Client: The target is an H-type lectin domain-containing protein from Myxococcota. Its site is a patch of beta strands and neighbouring loops, and the binder is an antibody Fv.

Target sequence: MKIQSGTAKAGHNDPDWELHKGHGPRTHRFVVKFPEPFSVPPTVTASLAGFEAQSKELENFRLEVRVVKAEHDKFKLEYKTSGYMKVMNITVTWLAHGA

Starting design: VH: EVQLVESGGGLVQPGGSLRLSCATSGFTDDDGKESWVRQAPGKGLVWIGEVDLDFGTINYTPSLKDQFTISRDNAKNTLYLQMNSLRAEDTAVYYCTRRRNFYLLGKLIQKDYWGQGTLVTVSS VL: DIQMTQSPSSLSASVGDRVTITCRASQDIYEVLNWYQQKPGKAPKLLIYYANNLDSGVPSRFSGSGSGTDFTFTISSLQPEDIATYYCQQLDSKAITFGQGTKLEIK

The predicted pose of the binder on its target:
Amino acid sequence: MKIQSGTAKAGHNDPDWELHKGHGPRTHRFVVKFPEPFSVPPTVTASLAGFEAQSKELENFRLEVRVVKAEHDKFKLEYKTSGYMKVMNITVTWLAHGA
Amino acid sequence: EVQLVESGGGLVQPGGSLRLSCATSGFTDDDGKESWVRQAPGKGLVWIGEVDLDFGTINYTPSLKDQFTISRDNAKNTLYLQMNSLRAEDTAVYYCTRRRNFYLLGKLIQKDYWGQGTLVTVSS
Amino acid sequence: DIQMTQSPSSLSASVGDRVTITCRASQDIYEVLNWYQQKPGKAPKLLIYYANNLDSGVPSRFSGSGSGTDFTFTISSLQPEDIATYYCQQLDSKAITFGQGTKLEIK
């Protein structure tokens, strides 16, 4: 049984980041590589640790984080927002365990 | 080993059409962006557009969108550029590229891959 | 479209000189800017990504700085093999754009 963990910080300085522009549903995906590959795809848990966002409107803030896919050497995170929320950066902590 | 190999270039008459192909191999992942970039002789680089391998969305340089169509055959790992109504100013070397980003040990890393290019000449 | 303006268009310098190339964006692109080197007859090669990150295997004499609209690319001590054309590229918008290029020659 192997356990690995880390932090992923992404934001408006990243290429393809659109969460700080426009309005309505917006999505960003990116890949995290494990420092040490697993022998088979592990179980990955990712949790929102923090974010910075702006809004000029009275509205609910909506931000979702999920693991889209885990492979033996990497996993893919997805962030979603909506409304007029301009998400400037997000910090996620993650934990992976498996063989 | 990663390879991007463009093909389909050549001589074409003004007003004609041509389809370029970019065969990709050696990638162990299905993420990133695949793009077409052109360079006229003695001129700078011009990005034409790209496909997002995750979402399948395609974006273009606005001024080129009516003339060029990008598509991808995922089963063949082949990117295409359909060029229509070609003019002399479309004479260029056409590159396909792939870029991907990933985090490793808290650092964002970018990897770029470029083909050798294929020459398209639009001449009477 | 985000327009990228490089200065100068061409440049001659001696081996050992410090070389500086600038790139200006028509709007705020934060730090989402790459620098490429292109030698004659070859495809472009990435040197610096996201304003100031050196790609692996790139010599430390190359560096980048800046944010917002004004960006600088520097070669601290010019070498003969650095003869090339250099391009900046913004990736902040869905329509990626390059600067017009800077041709670098040795005196």

Consultant: Every structure and binding effect we discuss is predicted by computation, with none measured at the bench. HC and LC mark the binder's heavy and light chains, each numbered sequentially rather than by an antibody scheme. The incumbent is the best design so far.

Client: HC L108 rests against target D14, and LC E31 touches target N13 and makes a backbone hydrogen bond with it. Does HC L108G + LC E31Y favour binding or disfavour it?

Consultant: It strongly disfavours predicted binding, and the mutant cannot be placed reliably on the target. Glycine removes a packing side chain and tyrosine adds bulk beside the same target loop, so either could be responsible.

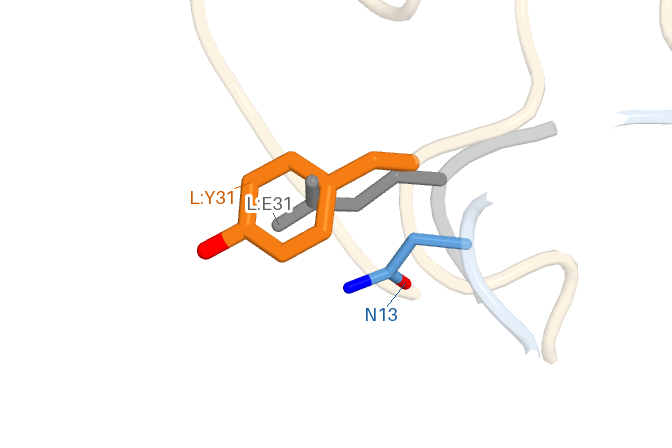
LC E31Y is shown near target N13, with the old side chain gray, the new one orange and the target's residues blue. The close-ups each come from a single predicted structure, whose polar contacts are dashed; the discussion ignores those that don't recur across predictions.

Client: HC D54 lies against target R29 and K76, forming a salt bridge with the latter, while LC L91 touches target P15. If HC D54Y + LC L91N were the only difference from the incumbent, would binding remain the same?

Consultant: No, it is predicted to fall sharply, with no dependable pose. Losing an acid beside two basic residues may hurt, as may putting a polar amide against proline. The starting design stays.

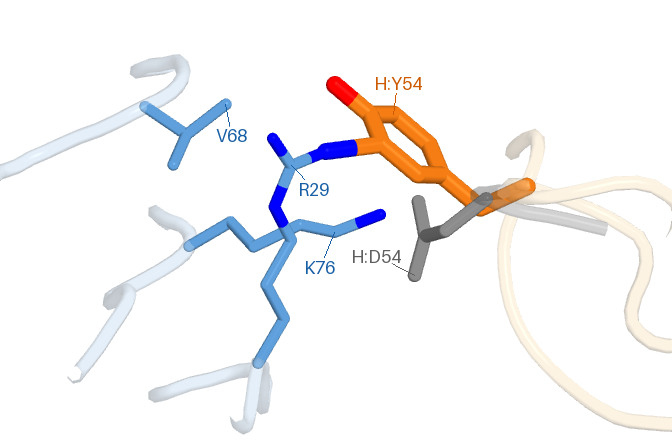
HC D54Y is shown with target R29, V68 and K76.

Client: HC D29 forms a salt bridge with target K74 but sits near the acidic target D73. HC Y103 contacts target K9, A10, F30 and V32 and hydrogen-bonds to D14. Is HC D29F + HC Y103K a stronger binder?

Consultant: Yes, stronger in prediction, and it becomes the incumbent. HC F29 spreads across target V31, K69, E71, K74, F75 and K76. HC K103 forms a salt bridge with target D14, keeping the F30 contact and hydrogen bonds to the backbones of K9, V31 and K33. Elsewhere, HC T28 gains a hydrogen bond to target K74, and HC R99 loses its bridge to target D16. The new ring probably suits the long carbon stems of the target's lysines, though neither edit can be credited alone.

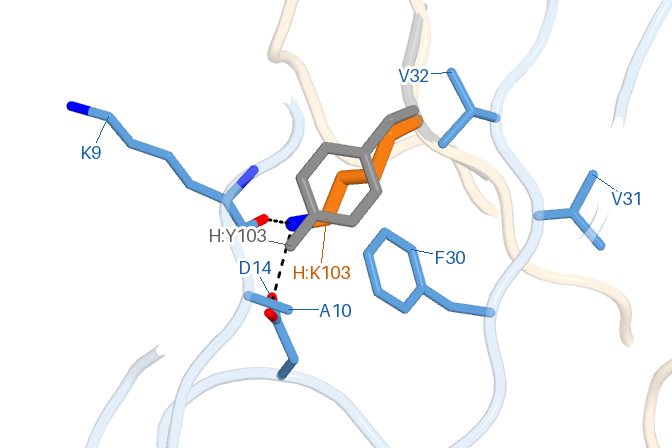
HC Y103K is shown with target K9, A10, D14, F30, V31 and V32.

Client: HC N101 now touches target P15, and HC K103 has that bridge to target D14. Does HC N101S + HC K103Y favour binding or disfavour it?

Consultant: It disfavours modelled binding. Tyrosine regains its earlier contacts and HC R99 pairs with target D16 again, but serine only grazes target P15 and V31. The cost may lie in thinner packing, the loss of the lysine's charge pair, or both.

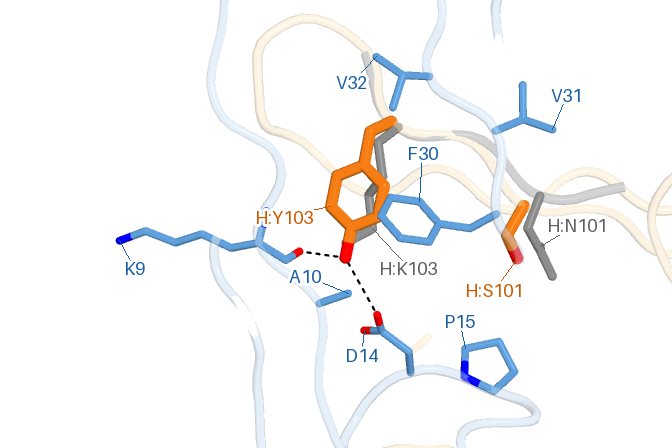
HC N101S + HC K103Y is shown with target residues including K9, D14, P15 and V31.

Client: HC D31 sits against target V31, and HC N101 against target P15. With HC D31I + HC N101I as the only difference, would binding remain the same?

Consultant: No, computed binding drops a long way, and the pose is uncertain. Both target partners are nonpolar, but branched isoleucines may fit poorly in these binder loops, or displace useful polar groups.

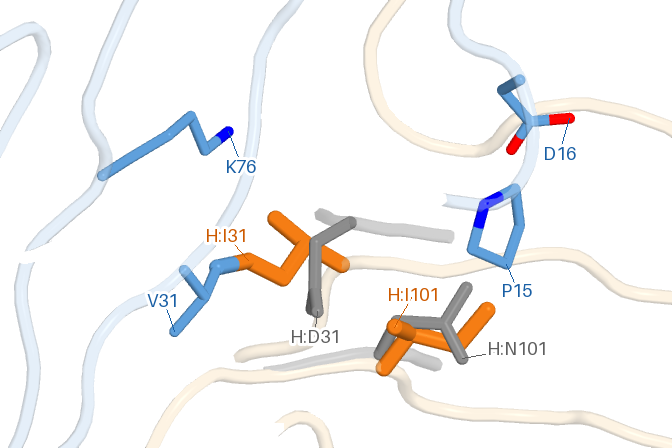
HC D31I + HC N101I is shown with target P15, D16, V31 and K76.

Client: HC K33 forms a salt bridge with target D16, and HC F102 lies on target V31 and K33. Is HC K33N + HC F102Y a stronger binder than the incumbent?

Consultant: No, it is predicted to be far weaker, with no trustworthy placement. Asparagine cannot keep the charge pair, and tyrosine's hydroxyl may be awkward to bury against the strand. Their effects cannot be separated.

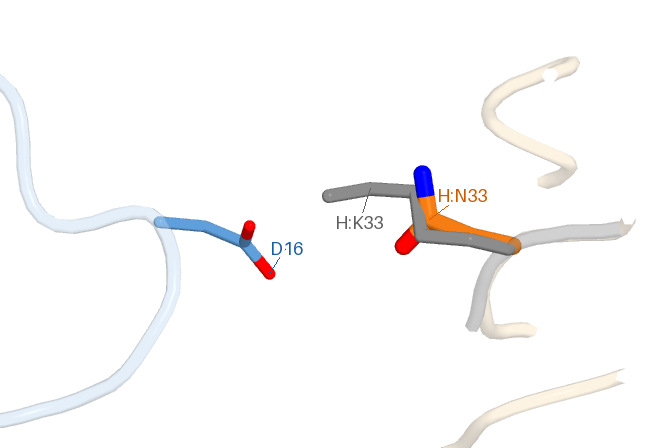
HC K33N is overlaid on the earlier design's pose beside target D16.

Client: Back to HC N101, which touches target P15. Does HC N101L alone favour binding or disfavour it?

Consultant: It disfavours it in the predictions. Leucine still meets target P15, while the hydrogen bond from HC T28 to target K74 disappears. Asparagine may help shape its own loop, but the local contacts do not explain the decline.

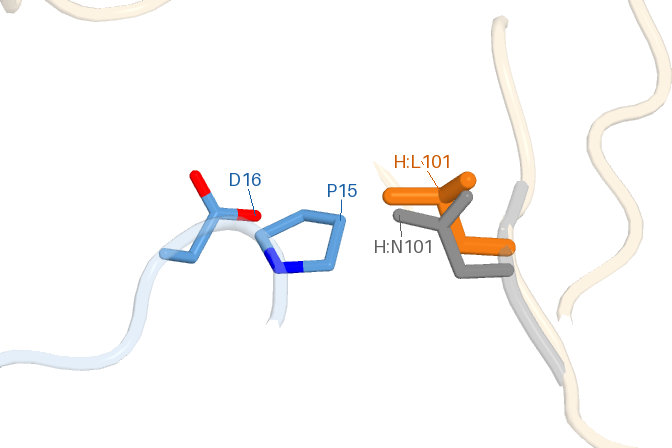
HC N101L is shown with target P15 and D16.

Client: HC F29 covers the patch around target K74, and HC F102 covers target V31 and K33. If HC F29Q + HC F102E were the only difference, would binding hold steady?

Consultant: No, a large decrease is predicted, and no clear pose emerges. Replacing both rings with polar side chains probably strips away much of the nonpolar packing around target V31.

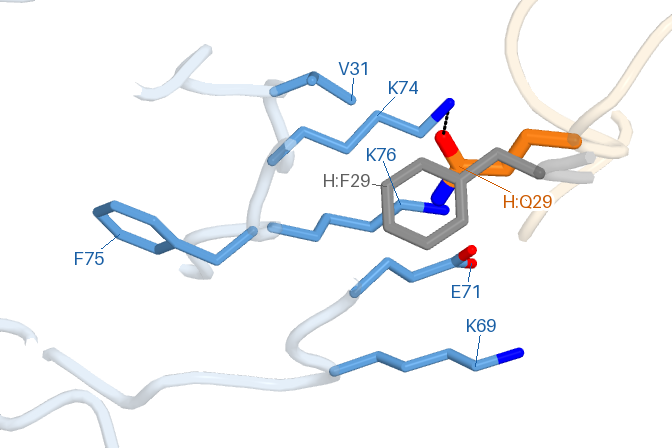
HC F29Q is shown with target V31, K69, E71, K74, F75 and K76.

Client: LC V32 touches target N13, D14 and P15 in the starting design, but has no consistent contact in the incumbent. Is the LC V32M mutant a stronger binder?

Consultant: Yes, it is modelled as stronger, and the edit is carried forward. Methionine lies against target D14 and P15, while HC N101 loses its contact with that proline. The longer, flexible side chain plausibly spans a gap that valine leaves open.

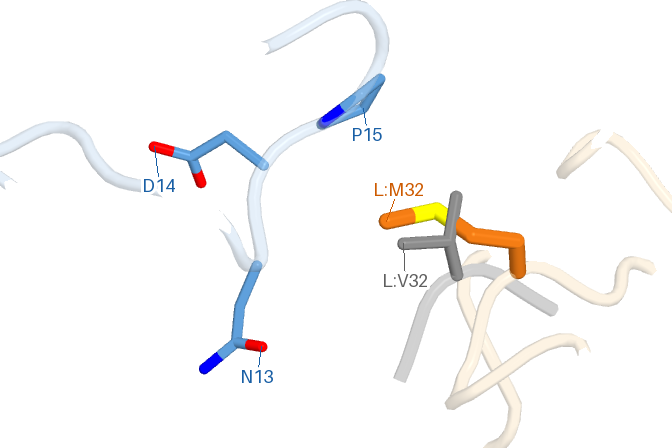
LC V32M is shown with target N13, D14 and P15.

Client: HC F29 still covers its patch, including target E71, and HC D54 now forms salt bridges with both target R29 and K76. Does HC F29E + HC D54L favour binding or disfavour it?

Consultant: It heavily disfavours computed binding, leaving the arrangement unresolved. Glutamate would put a negative charge near target E71 and D73, while leucine cannot make either bridge. Both are plausible costs.

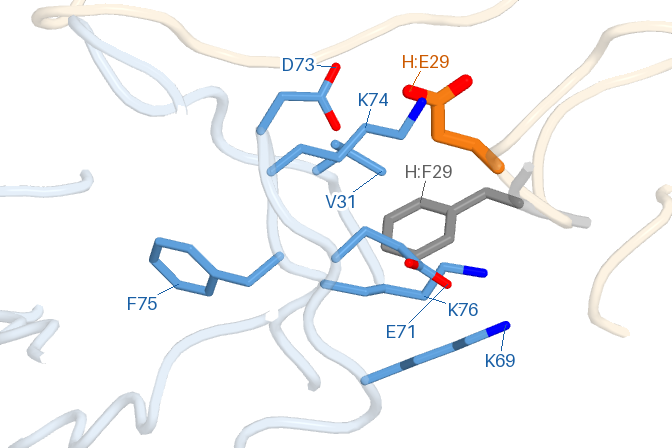
HC F29E is overlaid on the earlier design's pose among target residues including E71, D73, K74 and K76.

Client: HC F29 and HC D31 both touch target V31. If HC F29L + HC D31N were the only difference, would binding remain the same?

Consultant: No, it is expected to decrease. Leucine keeps target K69, E71, K74 and K76 but misses V31 and F75, while asparagine retains the contact with target V31. The ring's wider reach may matter, although the lost charge of HC D31 could also contribute.

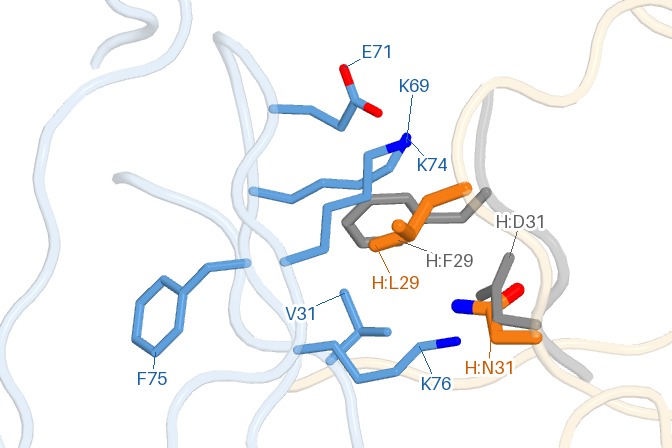
HC F29L + HC D31N is shown with target V31, K69, E71, K74, F75 and K76.

Client: In the incumbent, HC L108 rests on target P15. Is HC L108I a stronger binder?

Consultant: No, it is much weaker in prediction. Isoleucine still touches target P15, so the contacts do not account for the drop. Branching closer to the backbone may disturb the fit of this binder loop.

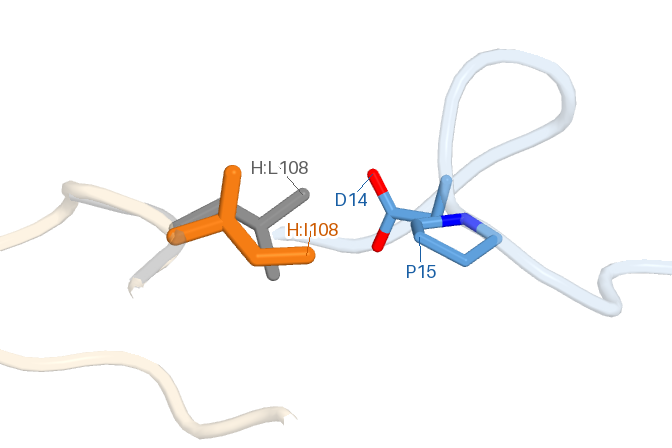
HC L108I is shown with target D14 and P15.

Client: HC D54 pairs with target R29 and K76, and HC K103 with target D14. Does HC D54S + HC K103T favour binding or disfavour it?

Consultant: It greatly disfavours predicted binding, and the mutant has no reliable pose. Short, neutral side chains cannot replace those salt bridges, which probably loosens two separate parts of the interface.

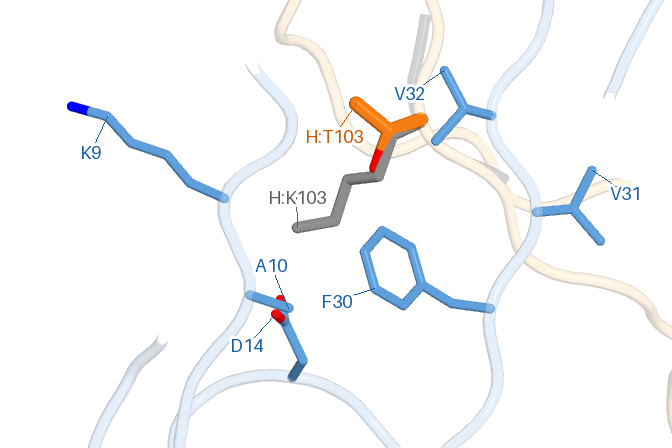
HC K103T is overlaid on the earlier design's pose near target residues including K9, D14 and F30.

Client: HC F29 spans the patch from target V31 to K74, and HC F102 meets target V31 and K33. With only HC F29T + HC F102I changed, would binding stay the same?

Consultant: No, modelled binding falls steeply, and the new contacts are too uncertain to describe. Smaller, branched side chains probably cannot reproduce the broad faces of the two rings.

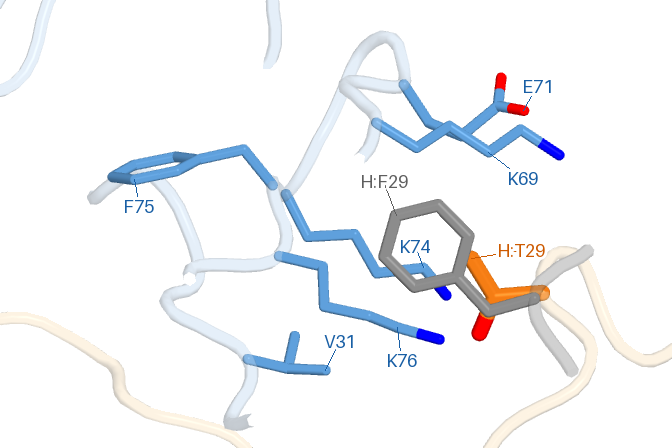
HC F29T is overlaid on the earlier design's pose with target V31, K69, E71, K74, F75 and K76.

Client: HC T28 hydrogen-bonds to target K74, and LC Y50 leans on target P15. Is HC T28N + LC Y50D a stronger binder than the incumbent?

Consultant: No, it is predicted to be weaker. Asparagine preserves the hydrogen bond, but aspartate hardly reaches target P15, although HC N101 regains contact there. Aromatic rings pack well against proline, so losing tyrosine is the likelier cause, though it is not isolated.

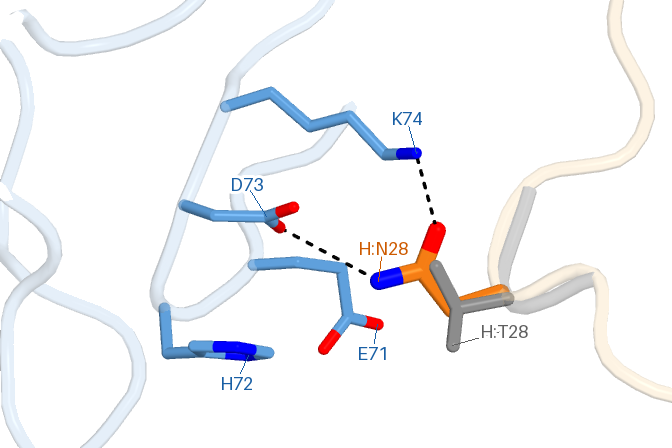
HC T28N is shown with target E71, H72, D73 and K74.

Client: HC D31 contacts target V31, while LC K94 just brushes target E18. Does HC D31L + LC K94D favour binding or disfavour it?

Consultant: It disfavours computed binding by a wide margin, with no credible pose. The new aspartate may repel target E18, and leucine may be unsuitable at a position that otherwise holds a small polar group.

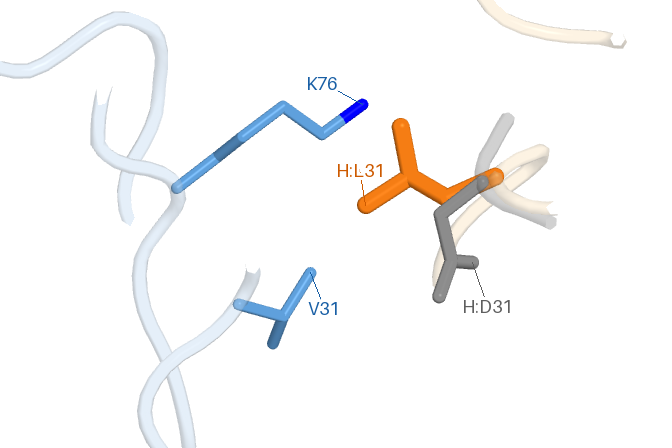
HC D31L is overlaid on the earlier design's pose beside target V31 and K76.

Client: HC R100 sits near the similarly charged target K74, and LC E31 no longer has a consistent target contact. If HC R100F + LC E31K were the only difference, would binding remain the same?

Consultant: No, it is predicted to increase, so both edits are kept. Neither new side chain touches the target consistently. LC Y30 gains contact with target N13, and HC D31 loses target V31. Removing arginine may relieve repulsion, and lysine may suit the acidic loop around target D14, but these are indirect explanations and neither edit is isolated.

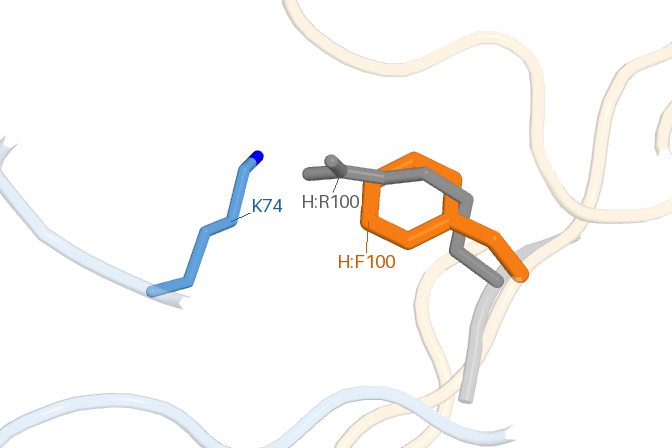
HC R100F is shown with target K74.

Client: Which design comes out best overall?

Consultant: The one carrying HC D29F + HC R100F + HC Y103K + LC E31K + LC V32M. Its predicted binding is far better than the starting design's, and its interface is modelled with confidence.

Final design: VH: EVQLVESGGGLVQPGGSLRLSCATSGFTFDDGKESWVRQAPGKGLVWIGEVDLDFGTINYTPSLKDQFTISRDNAKNTLYLQMNSLRAEDTAVYYCTRRFNFKLLGKLIQKDYWGQGTLVTVSS VL: DIQMTQSPSSLSASVGDRVTITCRASQDIYKMLNWYQQKPGKAPKLLIYYANNLDSGVPSRFSGSGSGTDFTFTISSLQPEDIATYYCQQLDSKAITFGQGTKLEIK

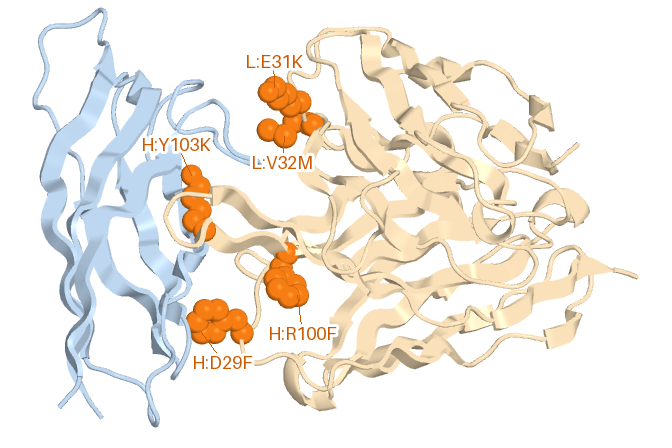
The whole final complex is shown with the target pale blue, the binder pale orange and the side chains that differ from the start as orange spheres.

Client: What does this target want from a binder?

Consultant: On the strands, the predictions favour broad aromatic packing: HC F29 over the patch around target K74, HC F102 on target V31 and K33, and the unedited HC F55 on target T27 and R29. Around target P15 they favour well-fitted nonpolar surfaces, supplied by LC M32, LC Y50 and HC L108. Single edits support the methionine and leucine, as well as asparagine over leucine at HC 101.

They also favour matched charges: an acid at HC 54 for target R29 and K76, and lysines at HC 33 and HC 103 for target D16 and D14 respectively. The backbone at HC 103 pairs with the target strand whether it bears lysine or tyrosine.

The predictions argue against shrinking the rings, removing those salt bridges or, more tentatively, placing positive charge near target K74, though all of that rests on paired edits. They also caution against assuming that any hydrophobic side chain will do, since even isoleucine for leucine at HC 108 carries a large predicted cost.